# Nanobody mutations against a zinc ribbon protein

The target is a zinc ribbon domain-containing protein from *Methanosphaera* sp.

Target sequence: MNICQSCSIPLYDKYKGTNKDASLSNEYCKYCYENGEFKEDRTLEEEIEHLIPMYIDDRDISEEEARVELRKILSPLKRWSKN

Starting nanobody, numbered sequentially along the chain: QVQLVESGGGPVEAGGSLRLSCAASGRTSSDIFMAWFRQAPGKEREFLSVLFSDEPPLSIADSVKGRFTMSRDPAKITVYLQMNGLKPEDTAVYYCAARRTRIYSGINDASEYSDWGQGTQVTVSS

Predicted structure:
């Protein structure tokens, strides 16, 4: 399964973002990436903190546990691994 | 919040078929993971199948592969579980679940789902 290299969602054609030339991105989804740019200018740590509230609502875990898990999920992705 | 209502359960003879439905409502996006689980008496919830949005199922449990098919109505947030060749060991409460995060990781794990229906009983007699 191809996934968004910023937020890990499944990257079906209808969820692909757009490059600057309006072509579909094969790496980033439309929620993260538009017109060749990321929609939010965040560090990995900021993205993890942004996701924690929703991630905890889905799970019975602490914020620290959620932070650890989200780092494992996101840090290997292309957007975040080249820092 | 996603509110989930399962229907379509009931008694059925071995070898028979049932189609379960799960209607999702609320102000959430249709771009969510939705899954079917089941729980037999005295057992933990067992993953059956999951899909994202209106796309084909991403996986199905080996225990039901070839017999159960998950699908979604492309016009609304309603998912189905078509169950064929039912066996007494399929007797369980069947649950529909949804999660708000779109993260692909952990999609087969019940602990990753925040929104659950009340369940529908399927009882397979021999």
């Amino acid at each position: 399964m191809n996934i968004c290299q910023s937020c890990s969602i499944p990257l079906y054609d209808k969820y692909k973002g757009t490059n600057k030339d309006a072509s579909l991105s094969n790496e980033y989804c439309k929620y993260c990436y538009e017109n060749g740019e990321f929609k939010e200018d965040r560090t990995l740590e900021e993205e993890i903190e942004h996701l924690i509230p929703m991630y905890i609502d889905d799970r019975d875990i602490s914020e620290e546990e959620a932070r650890v898990e989200l780092r494992k999920i996101l840090s290997p992705l292309k957007r975040w691994s080249k820092n | 919040q996603v509110q989930l209502v399962e229907s379509g359960g009931g008694p059925v003879e071995a070898g028979g078929s049932l189609r379960l439905s799960c209607a999702a409502s609320g102000r959430t996006s249709s771009d969510i993971f939705m899954a079917w689980f089941r729980q037999a008496p005295g057992k933990e919830r067992e993953f059956l199948s999951v899909l994202f949005s209106d796309e084909p199922p991403l996986s199905i449990a080996d225990s039901v592969k070839g017999r159960f098919t998950m699908s979604r109505d492309p016009a609304k947030i309603t998912v189905y579980l078509q169950m064929n060749g039912l066996k007494p060991e399929d007797t369980a409460v069947y649950y529909c679940a949804a999660r708000r995060t779109r993260i692909y990781s952990g999609i087969n794990d019940a602990s990753e789902y925040s929104d659950w229906g009340q369940g529908t009983q399927v009882t397979v007699s021999s």

All structures and binding effects here are computed rather than measured, and may be mistaken.

## Variant 1

What happens when the nanobody's CDR2 proline 56 is mutated to glutamate?

The mutation is predicted to be deleterious. Pro56 only grazes target Tyr12, yet the glutamate variant cannot be placed reliably on the target. Proline may matter for loop shape more than for contact.

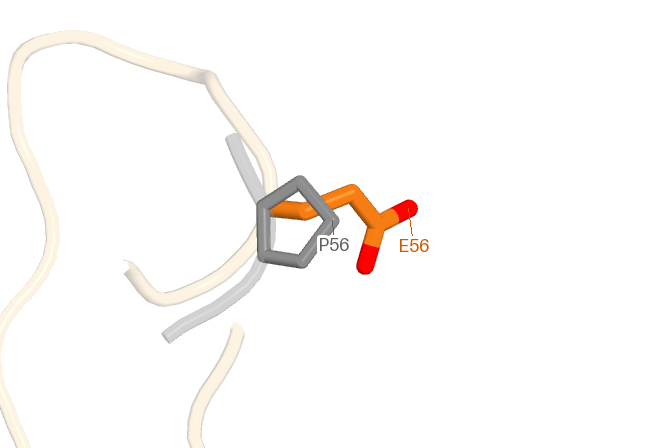
Proline 56 to glutamate, with the old side chain gray and the new one orange; target residues, blue in these close-ups, are too distant to appear here. Throughout, dashed lines are the polar contacts of just the one model drawn; the discussion ignores those that don't recur across predictions.

## Variant 2

How does threonine 101 to asparagine, in CDR3, affect binding?

Predicted affinity rises, and this variant becomes the parent sequence. Asn101 keeps threonine's backbone hydrogen bond to target Asp58 and adds packing against that residue and target Met54. Its longer polar side chain plausibly reaches this partly charged surface better. Nanobody Leu58 also gains contact with target Met1.

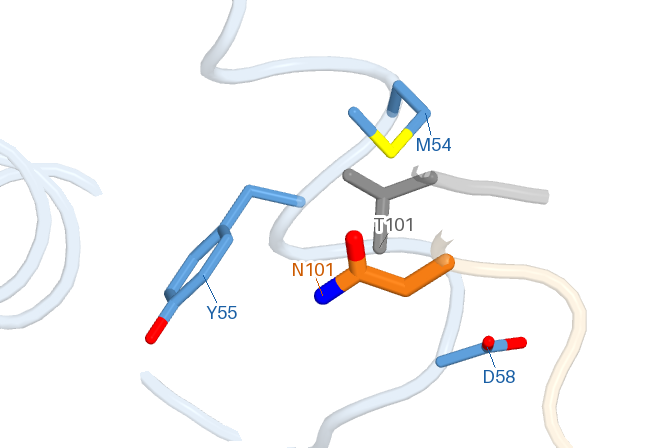
Threonine 101 to asparagine, beside target Met54, Tyr55 and Asp58.

## Variant 3

What follows from changing CDR3 arginine 99 to glycine?

The change is predicted to destabilize the complex severely. Arg99 makes only marginal contact with target Asp58, but with glycine no dependable binding arrangement emerges. Arginine may support the loop or offer a favorable charge near this acidic patch.

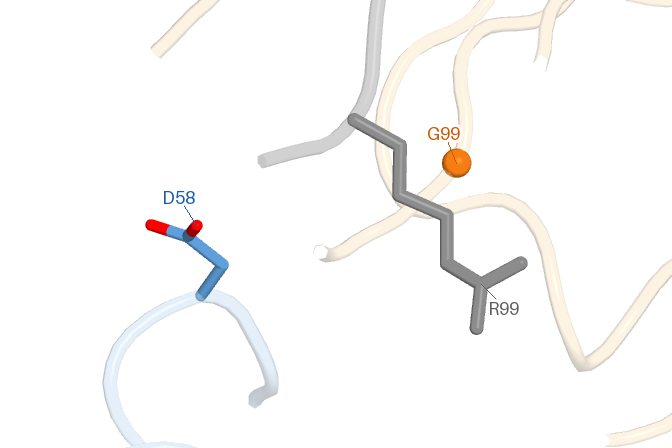
Arginine 99 to glycine, near target Asp58.

## Variant 4

What is the effect of isoleucine 103 to proline, in CDR3?

Predicted affinity falls sharply. Ile103 rests against target Met54, Tyr55 and Ile73, a hydrophobic surface suited to its branched side chain. The proline variant has no trustworthy modelled position, perhaps because the ring both reaches less far and constrains the backbone.

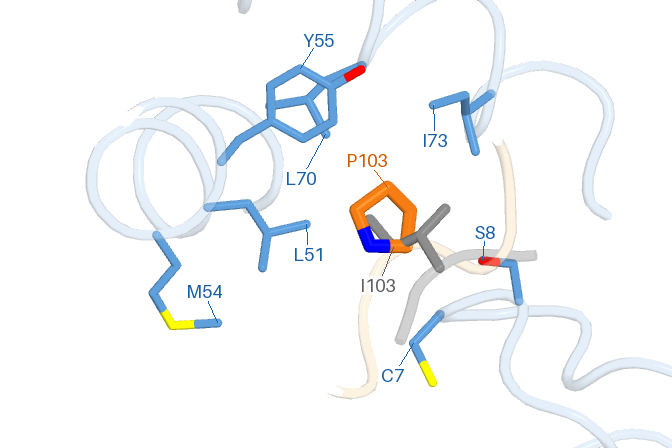
Isoleucine 103 to proline, among target residues including Met54, Tyr55 and Ile73.

## Variant 5

How do serine 105 to glycine and serine 114 to histidine act together in CDR3?

The pair is predicted to be strongly deleterious. In the parent sequence, Ser105 touches target Ile73, while Ser114 packs against and hydrogen-bonds to target Asp58. The variant's placement is uncertain. Glycine could loosen the loop or histidine could crowd the aspartate, but their effects cannot be separated.

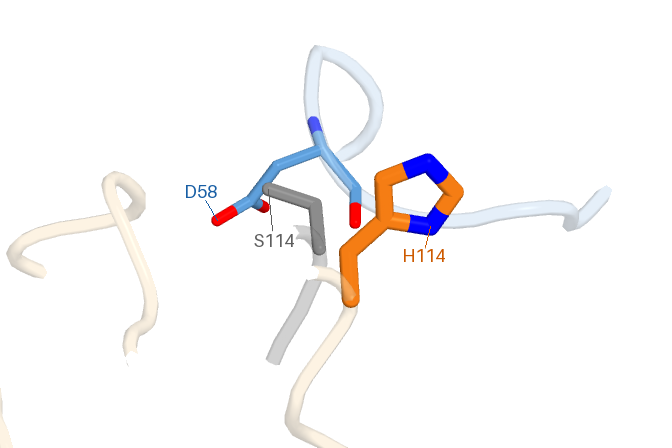
Serine 114 to histidine, beside target Asp58.

## Variant 6

What does CDR3 serine 111 to aspartate do?

It is predicted to be neutral, and is not kept. Ser111 skims target Arg59, and aspartate skims both Arg59 and Asp58. No salt bridge forms, so the new charge seems too peripheral to matter.

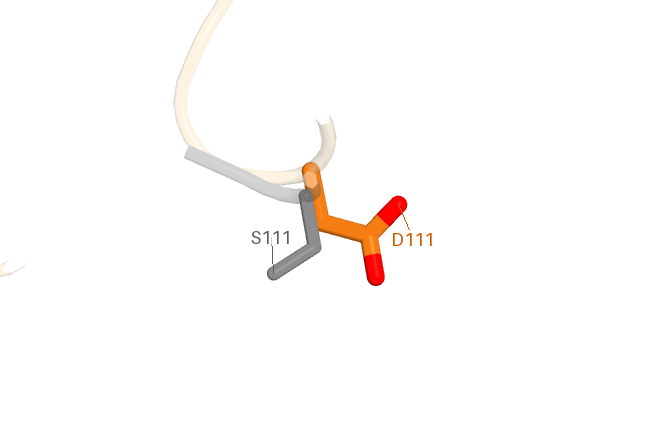
Serine 111 to aspartate, with no target residue near enough to draw.

## Variant 7

How does the complex respond to asparagine 101 to leucine?

Leucine is predicted to destabilize it. The backbone hydrogen bond to target Asp58 and the contact with target Met54 survive, but packing shifts from Asp58 to target Tyr55. As the two side chains are similar in size, the result suggests that a polar amide suits this site beside an aspartate better.

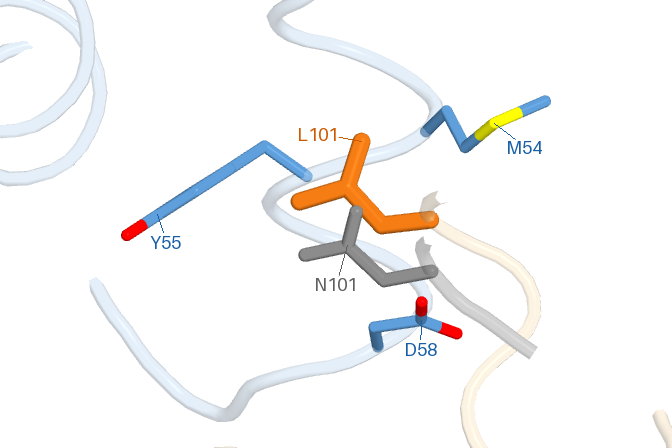
Asparagine 101 to leucine, with target Met54, Tyr55 and Asp58.

## Variant 8

What if serine 111 to aspartate is combined with glutamate 112 to glutamine, also in CDR3?

The combination is predicted to be beneficial, and both mutations enter the parent sequence. Asp111 still only brushes target Arg59. Glu112 forms a salt bridge with that arginine but lies close to the like-charged target Glu69. Gln112 hydrogen-bonds to Arg59 instead.

Since Asp111 alone makes no predicted difference, glutamine is the likely source of the gain. Relieving repulsion apparently outweighs losing the salt bridge.

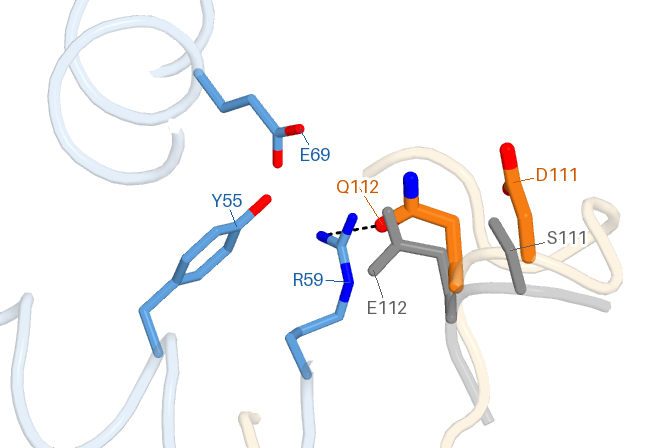
Glutamate 112 to glutamine and serine 111 to aspartate, with target Tyr55, Arg59 and Glu69.

## Variant 9

What comes of mutating isoleucine 103 to serine?

Predicted affinity falls. Serine gains a hydrogen bond to target Ser8 but gives up isoleucine's packing on target Tyr55 and Ile73, and nanobody Tyr104 loses contact with target Pro10. A small polar group seems a poor substitute for covering this hydrophobic patch.

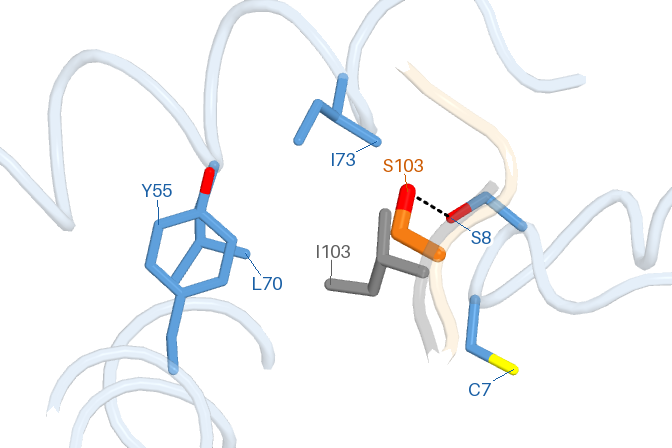
Isoleucine 103 to serine, with target residues including Ser8, Tyr55 and Ile73.

## Variant 10

How does pairing glutamate 55 to valine in CDR2 with arginine 102 to valine in CDR3 turn out?

The pair is predicted to destabilize the complex greatly. Val55 retains glutamate's contact with target Tyr12. Arg102 lies against target Ile9 and Tyr31, whereas Val102 reaches only Ile9, and nanobody Asn101 gains packing on target Asp58. Losing the long side chain against Tyr31 may hurt, as may removing the negative charge near target Lys14; neither mutation is tested alone.

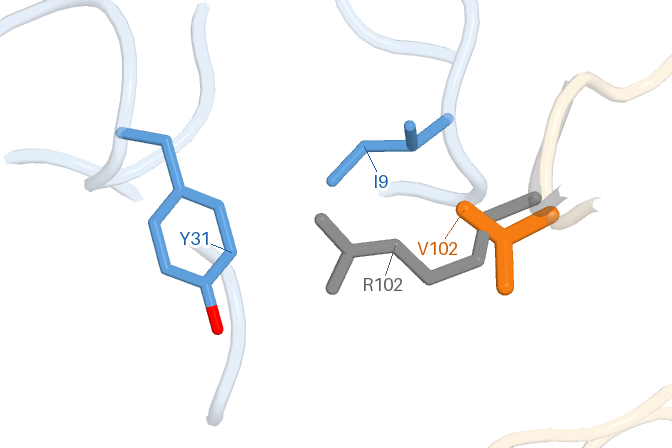
Arginine 102 to valine, beside target Ile9 and Tyr31.

## Variant 11

What results from isoleucine 103 to leucine together with glutamine 112 to leucine?

This variant is predicted to be deleterious. Leu103 keeps isoleucine's contact with target Ile73 but loses target Tyr55. Leu112 packs against target Arg59 and cannot make glutamine's hydrogen bond. Altered branching at one site, lost polarity at the other, or both could be responsible.

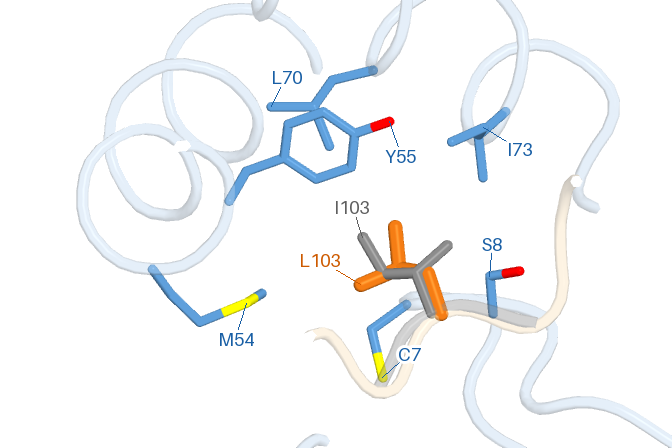
Isoleucine 103 to leucine, among target residues including Tyr55, Leu70 and Ile73.

## Variant 12

What happens with asparagine 101 to proline plus glutamine 112 to glutamate?

Predicted affinity drops steeply. In the parent sequence, Asn101 touches target Tyr55 and hydrogen-bonds to target Asp58 through both backbone and side chain, while Gln112 bonds to target Arg59. The variant yields no reliable arrangement. Proline lacks a backbone hydrogen to donate, and glutamate restores a negative charge near target Glu69, so both may contribute.

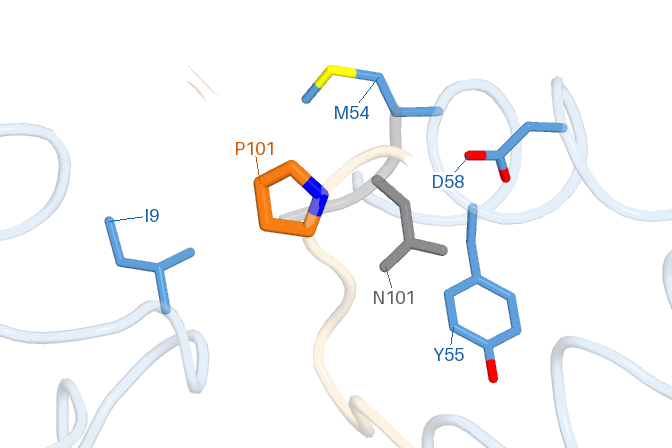
Asparagine 101 to proline, overlaid on the parent sequence's pose, with target Ile9, Met54, Tyr55 and Asp58.

## Variant 13

How do CDR1 aspartate 31 to threonine and CDR3 tyrosine 104 to leucine affect the complex?

Together they are predicted to be highly deleterious. Asp31 packs against and hydrogen-bonds to target Tyr15, while threonine makes no lasting contact. Leu104 preserves tyrosine's backbone bond to target Ser8 and its packing on target Ile3 and Pro10, but misses target Met1. Nanobody Asn101 gains contact with target Met54. The lost polar anchor and the smaller hydrophobic surface are both plausible causes.

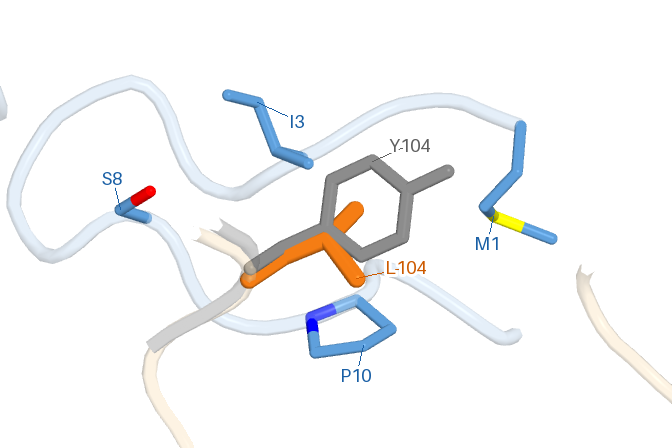
Tyrosine 104 to leucine, with target Met1, Ile3, Ser8 and Pro10.

## Variant 14

What does proline 56 to methionine do?

It is predicted to destabilize the complex. Like proline, methionine scarcely reaches target Tyr12, and nanobody Asn101 picks up contact with target Met54. These contacts do not explain the loss. With glutamate also disfavored here, a structural role for proline is a reasonable inference.

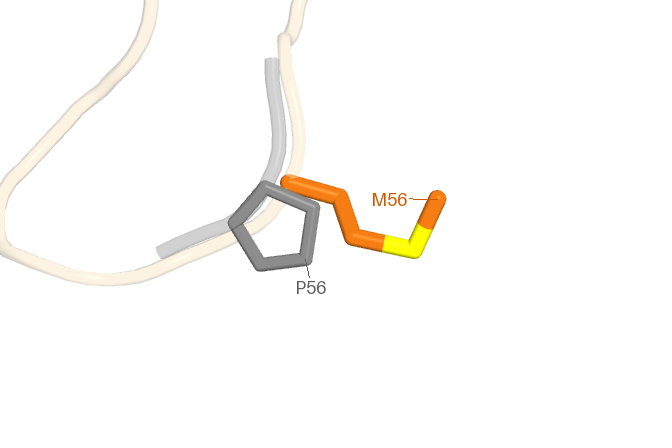
Proline 56 to methionine, with no target residue within drawing range.

## Variant 15

How does asparagine 101 to tyrosine change binding?

Predicted affinity declines. Tyrosine packs against target Tyr55, Asp58 and Arg59 and keeps the backbone bond to Asp58. However, asparagine's side-chain bond to Asp58 disappears, as does the bond from nanobody Gln112 to Arg59. As with leucine, nonpolar packing seems not to replace what the compact amide offers.

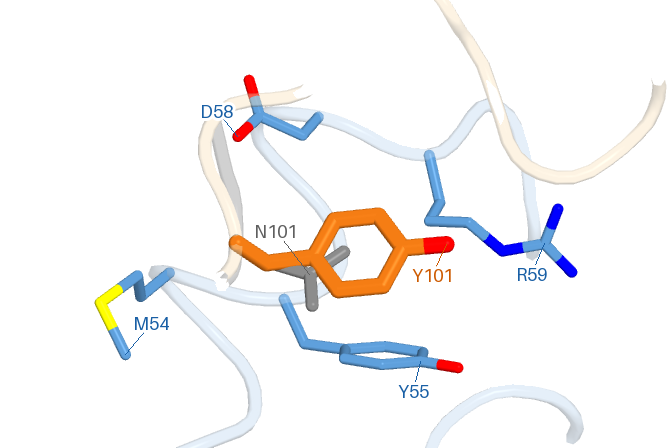
Asparagine 101 to tyrosine, beside target Met54, Tyr55, Asp58 and Arg59.

## Variant 16

What is the joint effect of proline 57 to alanine in CDR2 and serine 114 to glycine?

The pair is predicted to stabilize the complex, and both mutations are carried forward. Neither proline nor alanine at nanobody position 57 holds a contact with the target. Ser114 packs on target Asp58 and bonds to its backbone, whereas glycine only grazes target Asp57 and Asp58. Elsewhere, nanobody Asn101 gains target Met54 and nanobody Leu58 loses target Met1.

The contacts offer no clear explanation. Either mutation might let its loop settle more comfortably.

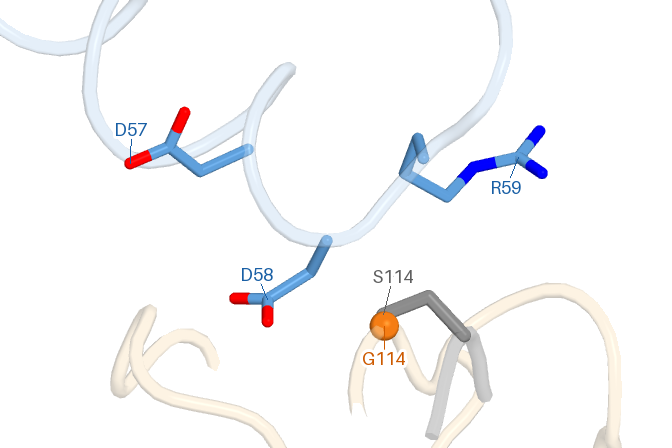
Serine 114 to glycine, near target Asp57, Asp58 and Arg59.

## Variant 17

What follows from CDR1 phenylalanine 33 to valine?

Predicted affinity rises, making this the new parent sequence. Phe33 packs on target Pro10, while valine has no persistent target contact. Around it, the interface rearranges. Nanobody Leu58 regains target Met1, the backbone bond of nanobody Arg100 moves from target Asp58 to Asp57, and Asn101 exchanges its backbone bond to Asp58 for a bond to the backbone of target Tyr55. Nanobody Arg99 also loses its packing on Asp58.

Removing the bulky ring may allow the neighboring loops to seat better.

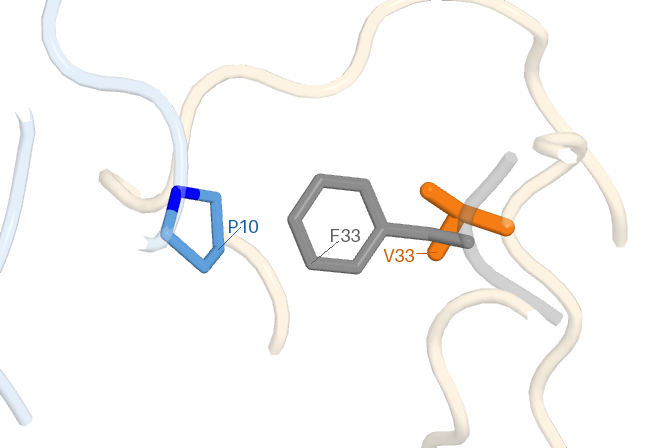
Phenylalanine 33 to valine, near target Pro10.

## Variant 18

What does serine 30 to aspartate do in CDR1?

The mutation is predicted to be neutral and is not adopted. Neither side chain engages the target consistently. A salt bridge appears between nanobody Glu55 and target Lys14, without an evident net benefit.

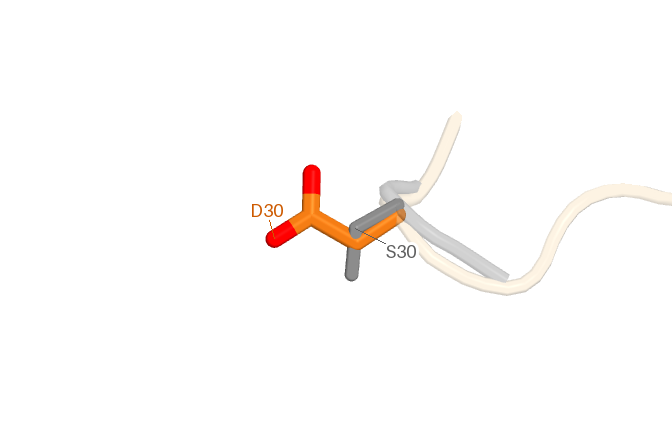
Serine 30 to aspartate, with no target residue close enough to show.

## Variant 19

How does CDR3 aspartate 109 to glutamate affect binding?

Predicted affinity is essentially unchanged, so the parent sequence stays. Neither residue maintains contact with the target, and lengthening the side chain while keeping its charge appears to matter little.

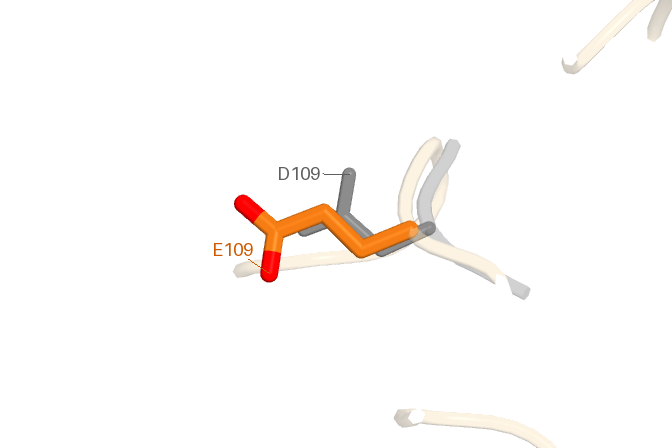
Aspartate 109 to glutamate, with no target residue nearby to draw.

## The resulting design

The best design overall is variant 17, which carries Val33, Ala57, Asn101, Asp111, Gln112 and Gly114. It is predicted to bind far better than the starting nanobody, with a confidently modelled interface.

Its sequence is: QVQLVESGGGPVEAGGSLRLSCAASGRTSSDIVMAWFRQAPGKEREFLSVLFSDEPALSIADSVKGRFTMSRDPAKITVYLQMNGLKPEDTAVYYCAARRNRIYSGINDADQYGDWGQGTQVTVSS

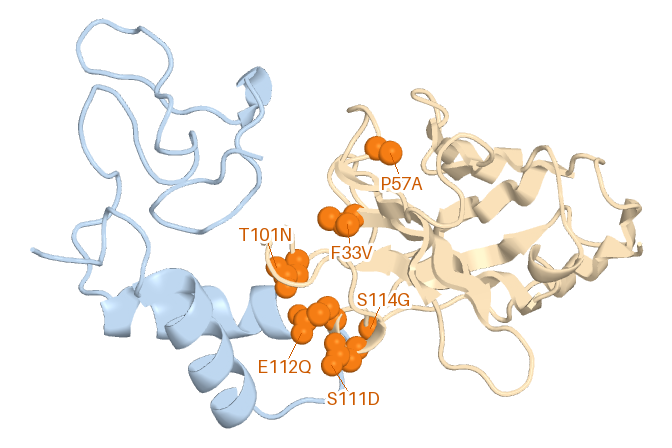
The final complex, with the target pale blue, the nanobody pale orange and side chains that differ from the start as orange spheres.

## What the target wants from a binder

The predictions favor a CDR3 that covers the target's hydrophobic surface. Nanobody Ile103 supplies a branched nonpolar side chain against target Tyr55 and Ile73, with Ser105 alongside. Tyr104 spreads its ring over target Met1, Ile3 and Pro10 and pairs its backbone with Ser8, while the long Arg102 lies against target Ile9 and Tyr31. The evidence is most direct for Ile103, as the others are changed only in pairs.

Around the target's Asp57, Asp58 and Arg59, the models favor polar partners: a compact asparagine at nanobody position 101, an uncharged glutamine at 112, and Arg100 forming salt bridges with the aspartates. On the other flank, nanobody Asp31 and Ser53 hydrogen-bond to target Tyr15, Asp54 pairs with target Lys14, and Phe52, Glu55 and Leu58 pack around target Tyr12.

The predictions argue against proline or serine at nanobody position 103, leucine or tyrosine at 101, and a negative charge at 112 near target Glu69. They also favor keeping Pro56 and Arg99 despite their slight contacts, and prefer valine to phenylalanine at 33, even at the cost of a direct contact.